Researcher: What surface does this minibinder cover?

Modeller: A helical face of a DinB family protein from Cytophagales, where acidic and polar side chains surround a hydrophobic patch. All structures and outcomes here come from computation, not experiment.

Researcher: The target sequence is: MKKYSPQQWIEPLTESVEAHLIRATEVYQNLSDADMNTPPADGGWSVAQCLEHLNSYGHFYLPAVRKALHAVASPAEPSGGTYRSGWLGRYFINMMKPENTKKFKAFKGHIPAPKLDGAAVVAEFIEQQEQWLRLLDEVNRVAELNARVPISISPLVRLKLGDVFGFVIAHNARHIQQADRVLAGTLERA

The 63-residue starting binder is: MSPESREKRKRLEPIRRELEKLQDEVYELLEKTSDYLSRREIRRLLIKVIFRIGLVNQAIRKL

Predicted complex (target, then binder):
Amino acid sequence: MKKYSPQQWIEPLTESVEAHLIRATEVYQNLSDADMNTPPADGGWSVAQCLEHLNSYGHFYLPAVRKALHAVASPAEPSGGTYRSGWLGRYFINMMKPENTKKFKAFKGHIPAPKLDGAAVVAEFIEQQEQWLRLLDEVNRVAELNARVPISISPLVRLKLGDVFGFVIAHNARHIQQADRVLAGTLERA
Amino acid sequence: MSPESREKRKRLEPIRRELEKLQDEVYELLEKTSDYLSRREIRRLLIKVIFRIGLVNQAIRKL
Repeated sequence: MKKYSPQQWIEPLTESVEAHLIRATEVYQNLSDADMNTPPADGGWSVAQCLEHLNSYGHFYLPAVRKALHAVASPAEPSGGTYRSGWLGRYFINMMKPENTKKFKAFKGHIPAPKLDGAAVVAEFIEQQEQWLRLLDEVNRVAELNARVPISISPLVRLKLGDVFGFVIAHNARHIQQADRVLAGTLERA
Repeated sequence: MSPESREKRKRLEPIRRELEKLQDEVYELLEKTSDYLSRREIRRLLIKVIFRIGLVNQAIRKL
């Protein structure tokens, strides 16, 4: 199992969130409500639905991660500055990566509504990414990634804090790529 | 366009132009900066400027 310094684990995740913020502010924020809500020809999610799906994850994970970070500000057993991804955490990260072409049905609590206020959805997504940047900066200073965090789909499953950052941000990347494919199809047909 | 909408547009467009000018200045600063952490902070500032331009664009679109 590969070891990382906390910075080696966190820095690529921070860069991903920054890239997602740039994409959202330069592109998604400037789309009309109609373009935001236009579904792809194959009947999948619109751009707005992709972003709202991600927002629903943030509703659960932002508070959960924030709570875990407050707990590690005074850790009972510091890790000594090394991180190893857990077996289950690595499974979830790999499942969520955009490179994984396997399709999944969204969990019931994460199914986006069919018609959305596109501007409000983008504004929330941007705000959530700013919160993720603040949490990433905090965890980079504390240098502790081994605290356990619950996941939204099962009350019995907890993942290492570093793995939760990893899988949430991989999941964001996945649905941003999906949203970009949908947008490319919409603009081509216009 | 109503007279009220025309007046709002006249007020918002100069604000957008000033923000776009600020965006250009931040891009220029980024080009002159080589330190990794400094470049990161400048990019985050740039994102905040771009966000405000987007808010003005949305306000103009609603007119």

What does p.Gln58Leu do to the binder?

Modeller: Gln58, on the binder's second helix, which runs along the target, hydrogen-bonds to the backbone of target Gln29. The variant scores far below the start. It has no reliable pose, so leucine's inability to make that bond is only a possible cause.

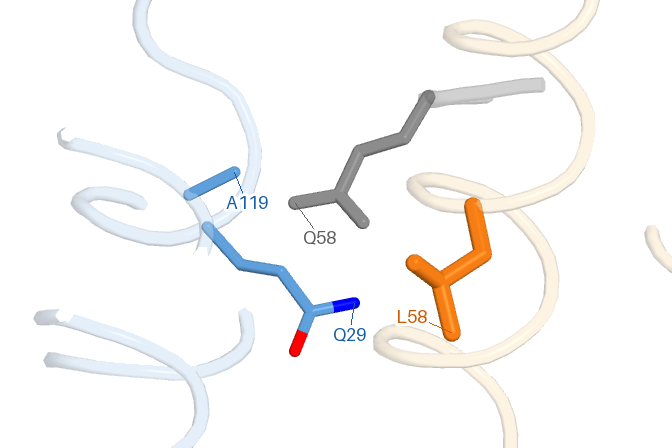
The p.Gln58Leu variant laid onto the earlier pose, with the old side chain gray, the new one orange, and target Gln29 and Ala119 blue. In every panel, a dashed line is a polar contact in that particular model; a bond that most other predictions lack is treated as absent in the text.

Researcher: And p.Phe51Tyr with p.Gly54Met?

Modeller: Binder Phe51 rests against target Thr25, Gln29 and Ile126, while Gly54 grazes target Gln29 and Asn30. The pair scores below the start. Tyr51 hydrogen-bonds to target Glu130 and Met54 meets Gln29, but the binder shifts and its Arg40 loses a salt bridge to target Glu18. Added bulk at either position may be responsible.

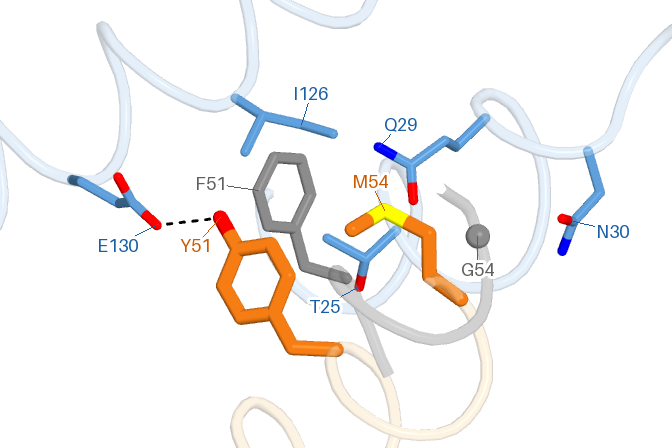
Replacements p.Phe51Tyr and p.Gly54Met with target Thr25, Gln29, Ile126 and Glu130.

Researcher: What about p.Arg40Lys?

Modeller: Binder Arg40 lies against target Thr14 and pairs with Glu18. Lysine scores below the start and leaves the pose uncertain. Positive charge alone seems insufficient in this design.

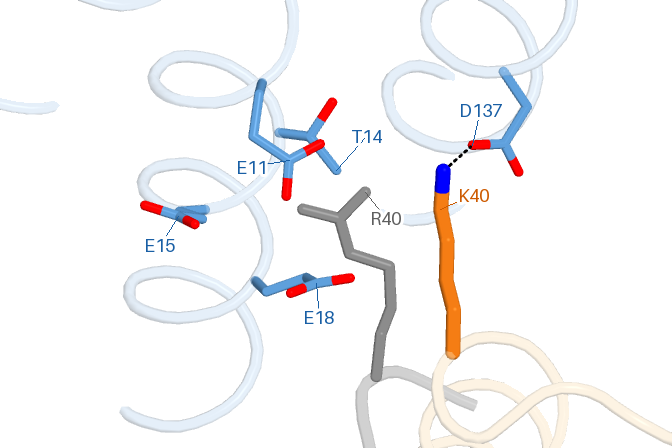
Replacement p.Arg40Lys with target Thr14, Glu18 and Asp137.

Researcher: How do p.Gly54Ser and p.Arg61Leu fare together?

Modeller: Gly54 sits near target Gln29, and binder Arg61 hydrogen-bonds to the backbone of target Asn30. This variant scores below the start. Without a dependable pose, I cannot distinguish crowding by serine from loss of the arginine's bond.

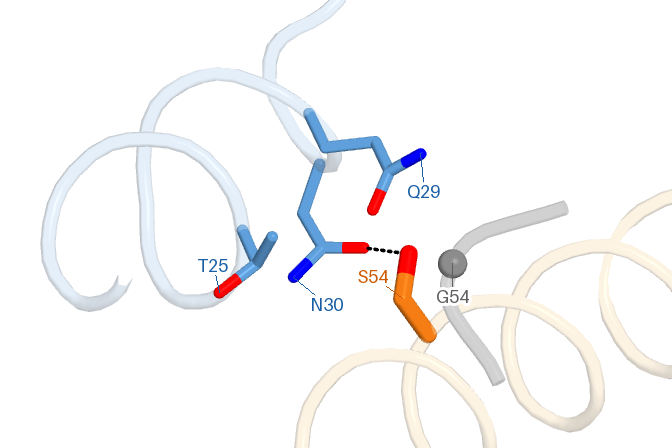
Replacement p.Gly54Ser with target Thr25, Gln29 and Asn30.

Researcher: And p.Arg17Ala?

Modeller: Arg17, on the binder's first helix, has no lasting contact with the target. The variant scores far above the start and becomes the current lead. Alanine makes no lasting contact either, and the bridge from Arg40 to target Glu18 disappears, so the contacts do not explain the gain.

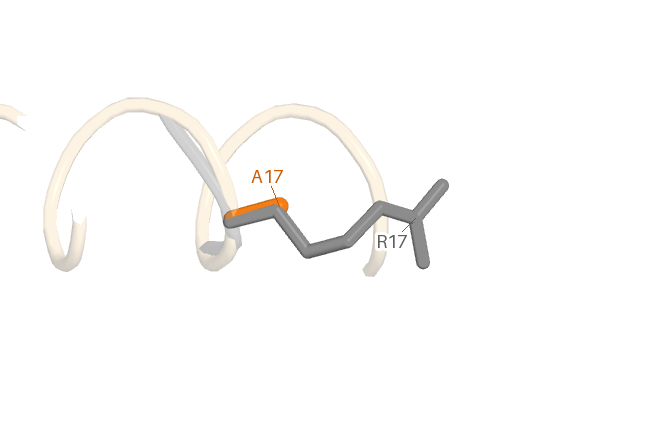
Replacement p.Arg17Ala, with the old binder laid onto the new pose.

Researcher: What happens on adding p.Ile50Leu and p.Phe51Tyr?

Modeller: Binder Ile50 covers target Thr25 and Glu26, next to Phe51 on Thr25, Gln29 and Ile126. The combination scores far below the current lead. Leu50 makes a backbone hydrogen bond with Gln29, and Tyr51 keeps Ile126 and bonds to target Glu127. Both leave Thr25, however, and binder Asn57 loses its bond to target Asn30. The new polar contacts apparently cannot make up for these losses.

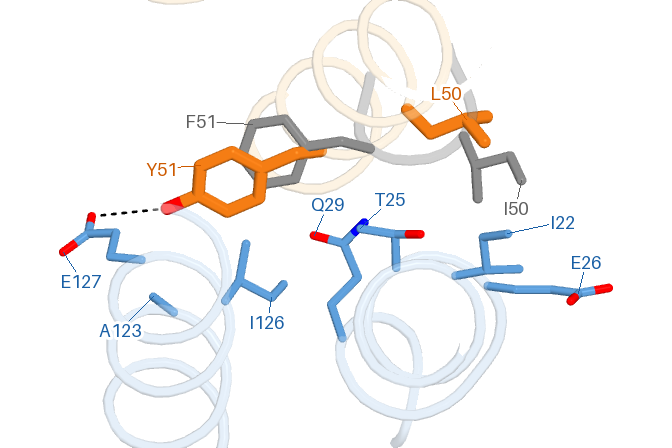
Replacements p.Ile50Leu and p.Phe51Tyr with target Thr25, Gln29, Ile126 and Glu127.

Researcher: What about p.Glu4Ala?

Modeller: Glu4, early in the binder's first helix, has no stable target partner. The variant scores about level with the current lead and is not kept. Alanine finds no partner either.

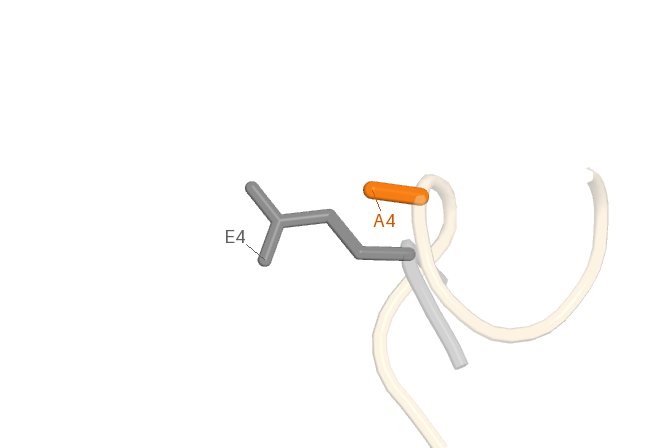
Replacement p.Glu4Ala, with no target residue near enough to draw.

Researcher: And p.Ile47Tyr with p.Phe51Thr?

Modeller: Binder Ile47 nestles against target Glu18, Leu21 and Ile22, a helical turn from Phe51 on Thr25, Gln29 and Ile126. Together the replacements score far below the current lead. Tyr47 keeps Leu21 and Ile22 and bonds to target Glu130, but Thr51 only brushes the surface, and Asn57 loses Asn30. Threonine is probably too small to stand in for the ring, though Tyr47 may contribute.

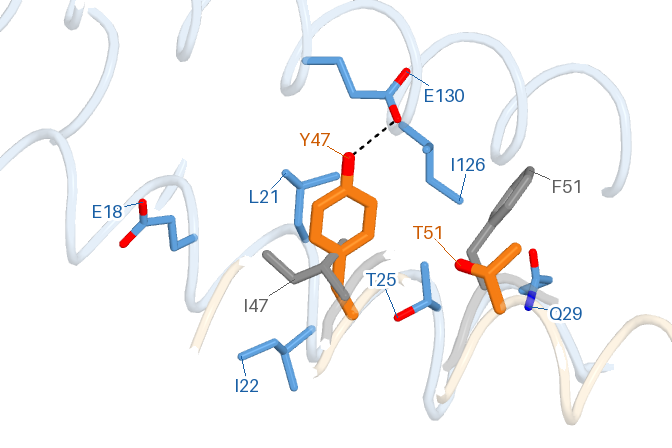
Replacements p.Ile47Tyr and p.Phe51Thr with target Leu21, Ile22, Thr25 and Glu130.

Researcher: What do p.Tyr27Lys and p.Ile50Leu do?

Modeller: Tyr27, on the binder's first helix, hydrogen-bonds to target Glu26, and Ile50 touches Thr25 and Glu26. This variant scores far above the current lead and takes its place, retaining Ala17. Lys27 forms a salt bridge with Glu26, while Leu50 extends the packing to target Ile22, although Phe51 loses its backbone bond with Gln29. Charge pairing and broader hydrophobic contact could both help, but neither is isolated.

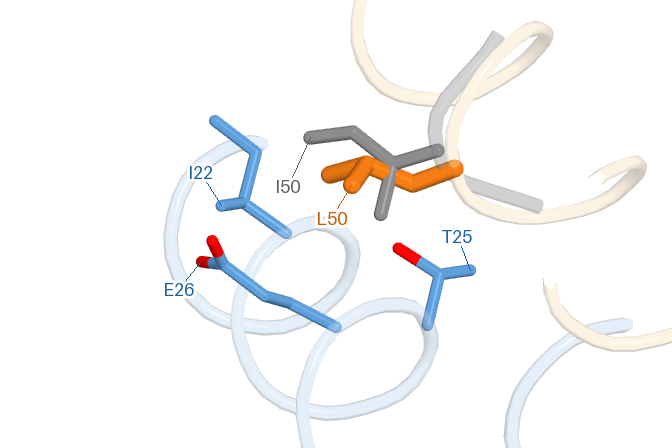
Replacement p.Ile50Leu with target Ile22, Thr25 and Glu26.

Researcher: How does p.Gly54Tyr fare?

Modeller: Gly54 only skims target Gln29 and Asn30. Tyrosine scores below the current lead. It leans on Gln29, but Phe51 comes away from Thr25 and Ile126, suggesting that bulk here props the helix off the patch.

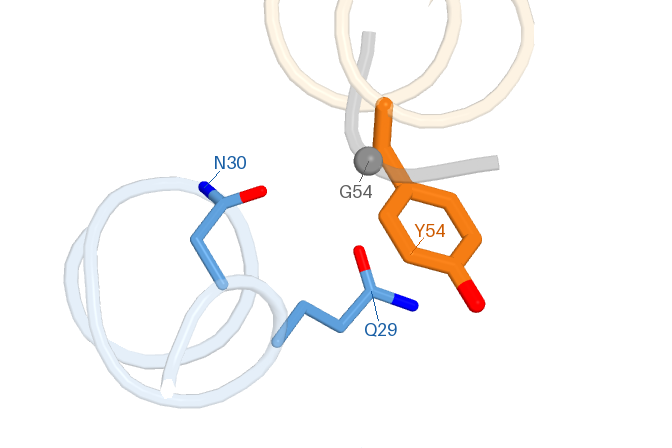
Replacement p.Gly54Tyr with target Gln29 and Asn30.

Researcher: And p.Tyr36Lys with p.Phe51Tyr?

Modeller: Binder Tyr36 lies over target Glu11 and Glu15, and Phe51 over Thr25, Gln29 and Ile126. The pair scores far below the current lead. Lys36 finds no steady partner despite the nearby acids, and Tyr51 lacks the Thr25 contact. Arg40 gains salt bridges, but Lys27 loses its own, and binder Arg43 stops packing against target Glu18 and Ile22. Either replacement could be unsettling the fit.

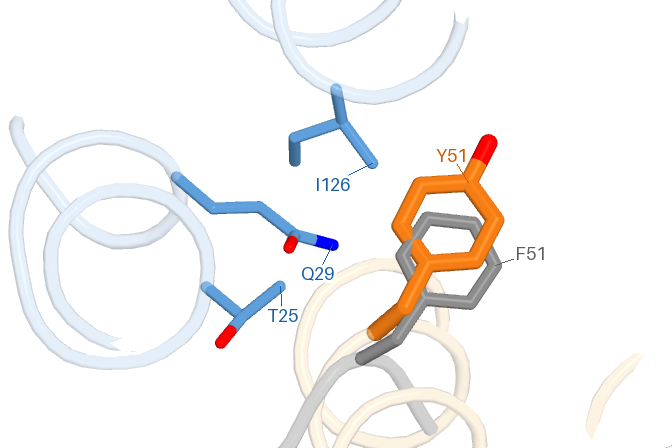
Replacement p.Phe51Tyr with target Thr25, Gln29 and Ile126.

Researcher: What about p.Arg44His with p.Gln58Leu?

Modeller: Binder Arg44 bridges target Glu18 and Asp137 and touches Leu133, while Gln58 now hardly reaches Gln29. The variant scores below the current lead. His44 contacts only Glu18, with a hydrogen bond, and Leu58 makes no stable contact. Arg40 picks up both acids, but that may not compensate for a shorter, mostly neutral histidine.

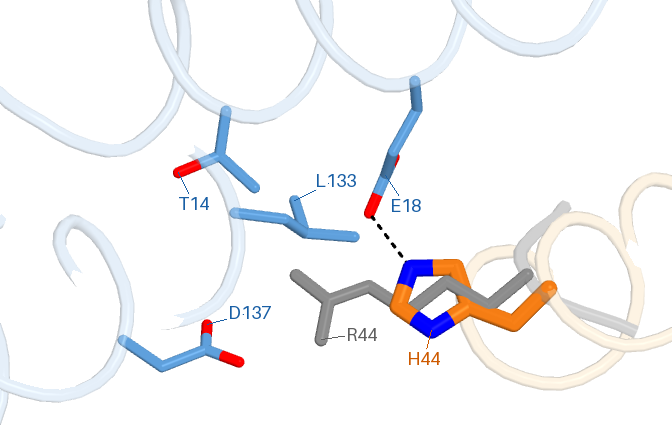
Replacement p.Arg44His with target Glu18, Leu133 and Asp137.

Researcher: What does p.Arg40Lys do in this background?

Modeller: Arg40 now has only glancing contact with target Thr14, Glu18 and Asp137. The variant scores about the same as the current lead, which stays. Lys40 forms a salt bridge with Asp137. The swap plausibly costs less than before because the arginine is doing less.

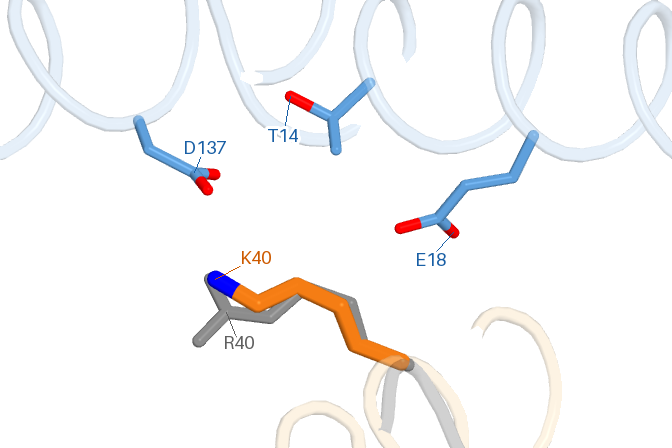
Replacement p.Arg40Lys beside target Thr14, Glu18 and Asp137.

Researcher: And p.Phe51Met?

Modeller: Phe51 still sits on target Thr25, Gln29 and Ile126. Methionine scores below the current lead. It keeps Thr25 and reaches Glu130 but gives up Gln29 and Ile126. A flexible chain seems to cover this spot less well than a flat, nonpolar ring.

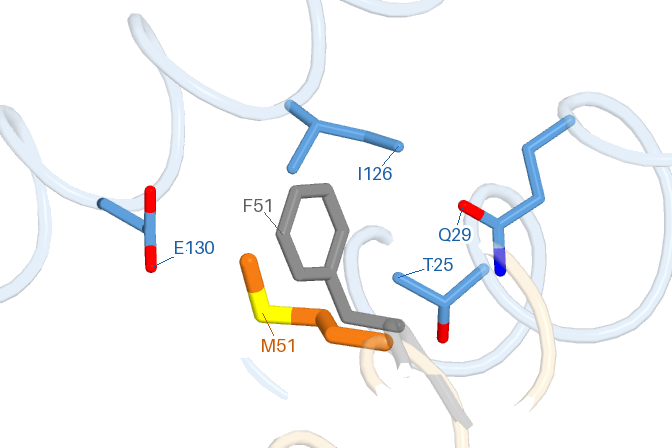
Replacement p.Phe51Met with target Thr25, Gln29, Ile126 and Glu130.

Researcher: How about p.Arg44Lys with p.Asn57Arg?

Modeller: Arg44 engages target Glu18, Leu133 and Asp137, and Asn57 hydrogen-bonds to target Asn30. This variant scores far below the current lead. No trustworthy pose emerges. Lysine may fail to span both acids, or arginine may be too long to pair with Asn30.

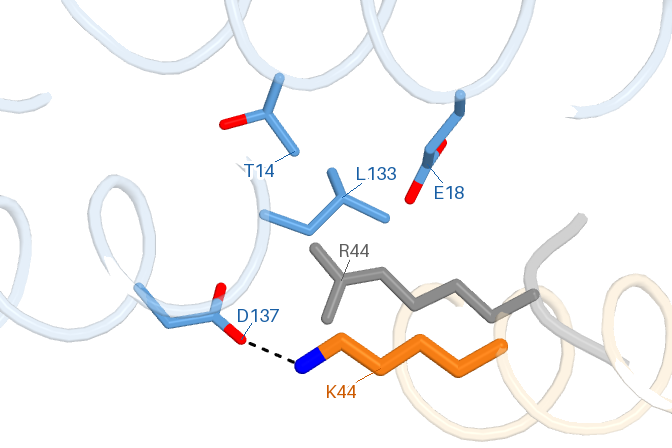
Replacement p.Arg44Lys with target Glu18, Leu133 and Asp137.

Researcher: Which design is best overall?

Modeller: The one carrying p.Arg17Ala, p.Tyr27Lys and p.Ile50Leu. It scores far above the start and has a confidently predicted interface. Its sequence is: MSPESREKRKRLEPIRAELEKLQDEVKELLEKTSDYLSRREIRRLLIKVLFRIGLVNQAIRKL

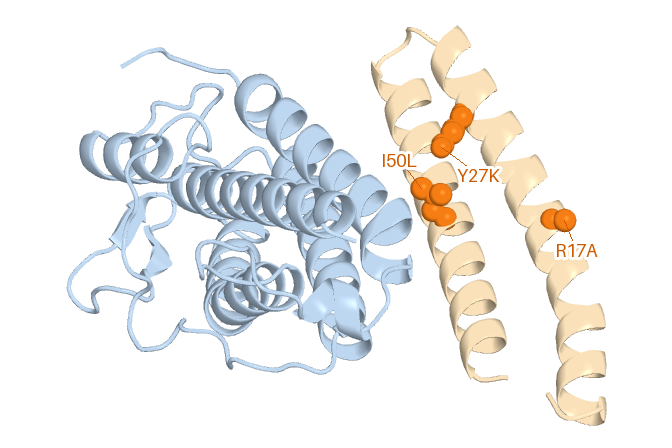
The final complex, with the target pale blue, the binder pale orange and side chains that differ from the start as orange spheres.

Researcher: What does this target want from a binder?

Modeller: The predictions favor a nonpolar stripe of binder Leu46, Ile47, Leu50 and Phe51 over target Leu21, Ile22, Thr25 and Ile126. Positive side chains flank it: Lys27 meets target Glu26, Arg43 meets Glu18, and Arg44 spans Glu18 and Asp137. At the ends, aromatic Tyr36 covers target Glu11 and Glu15, and polar Asn57 bonds to Asn30. They also favor alanine at binder position 17, for no reason visible in the contacts.

They disfavor replacing Phe51 or enlarging Gly54. Changes to Tyr36, Arg44, Ile47 and Asn57 look risky too, though that evidence comes only from paired replacements, and both variants with leucine at binder position 58 fare poorly. Above all, the predictions discourage trading central packing for new polar contacts.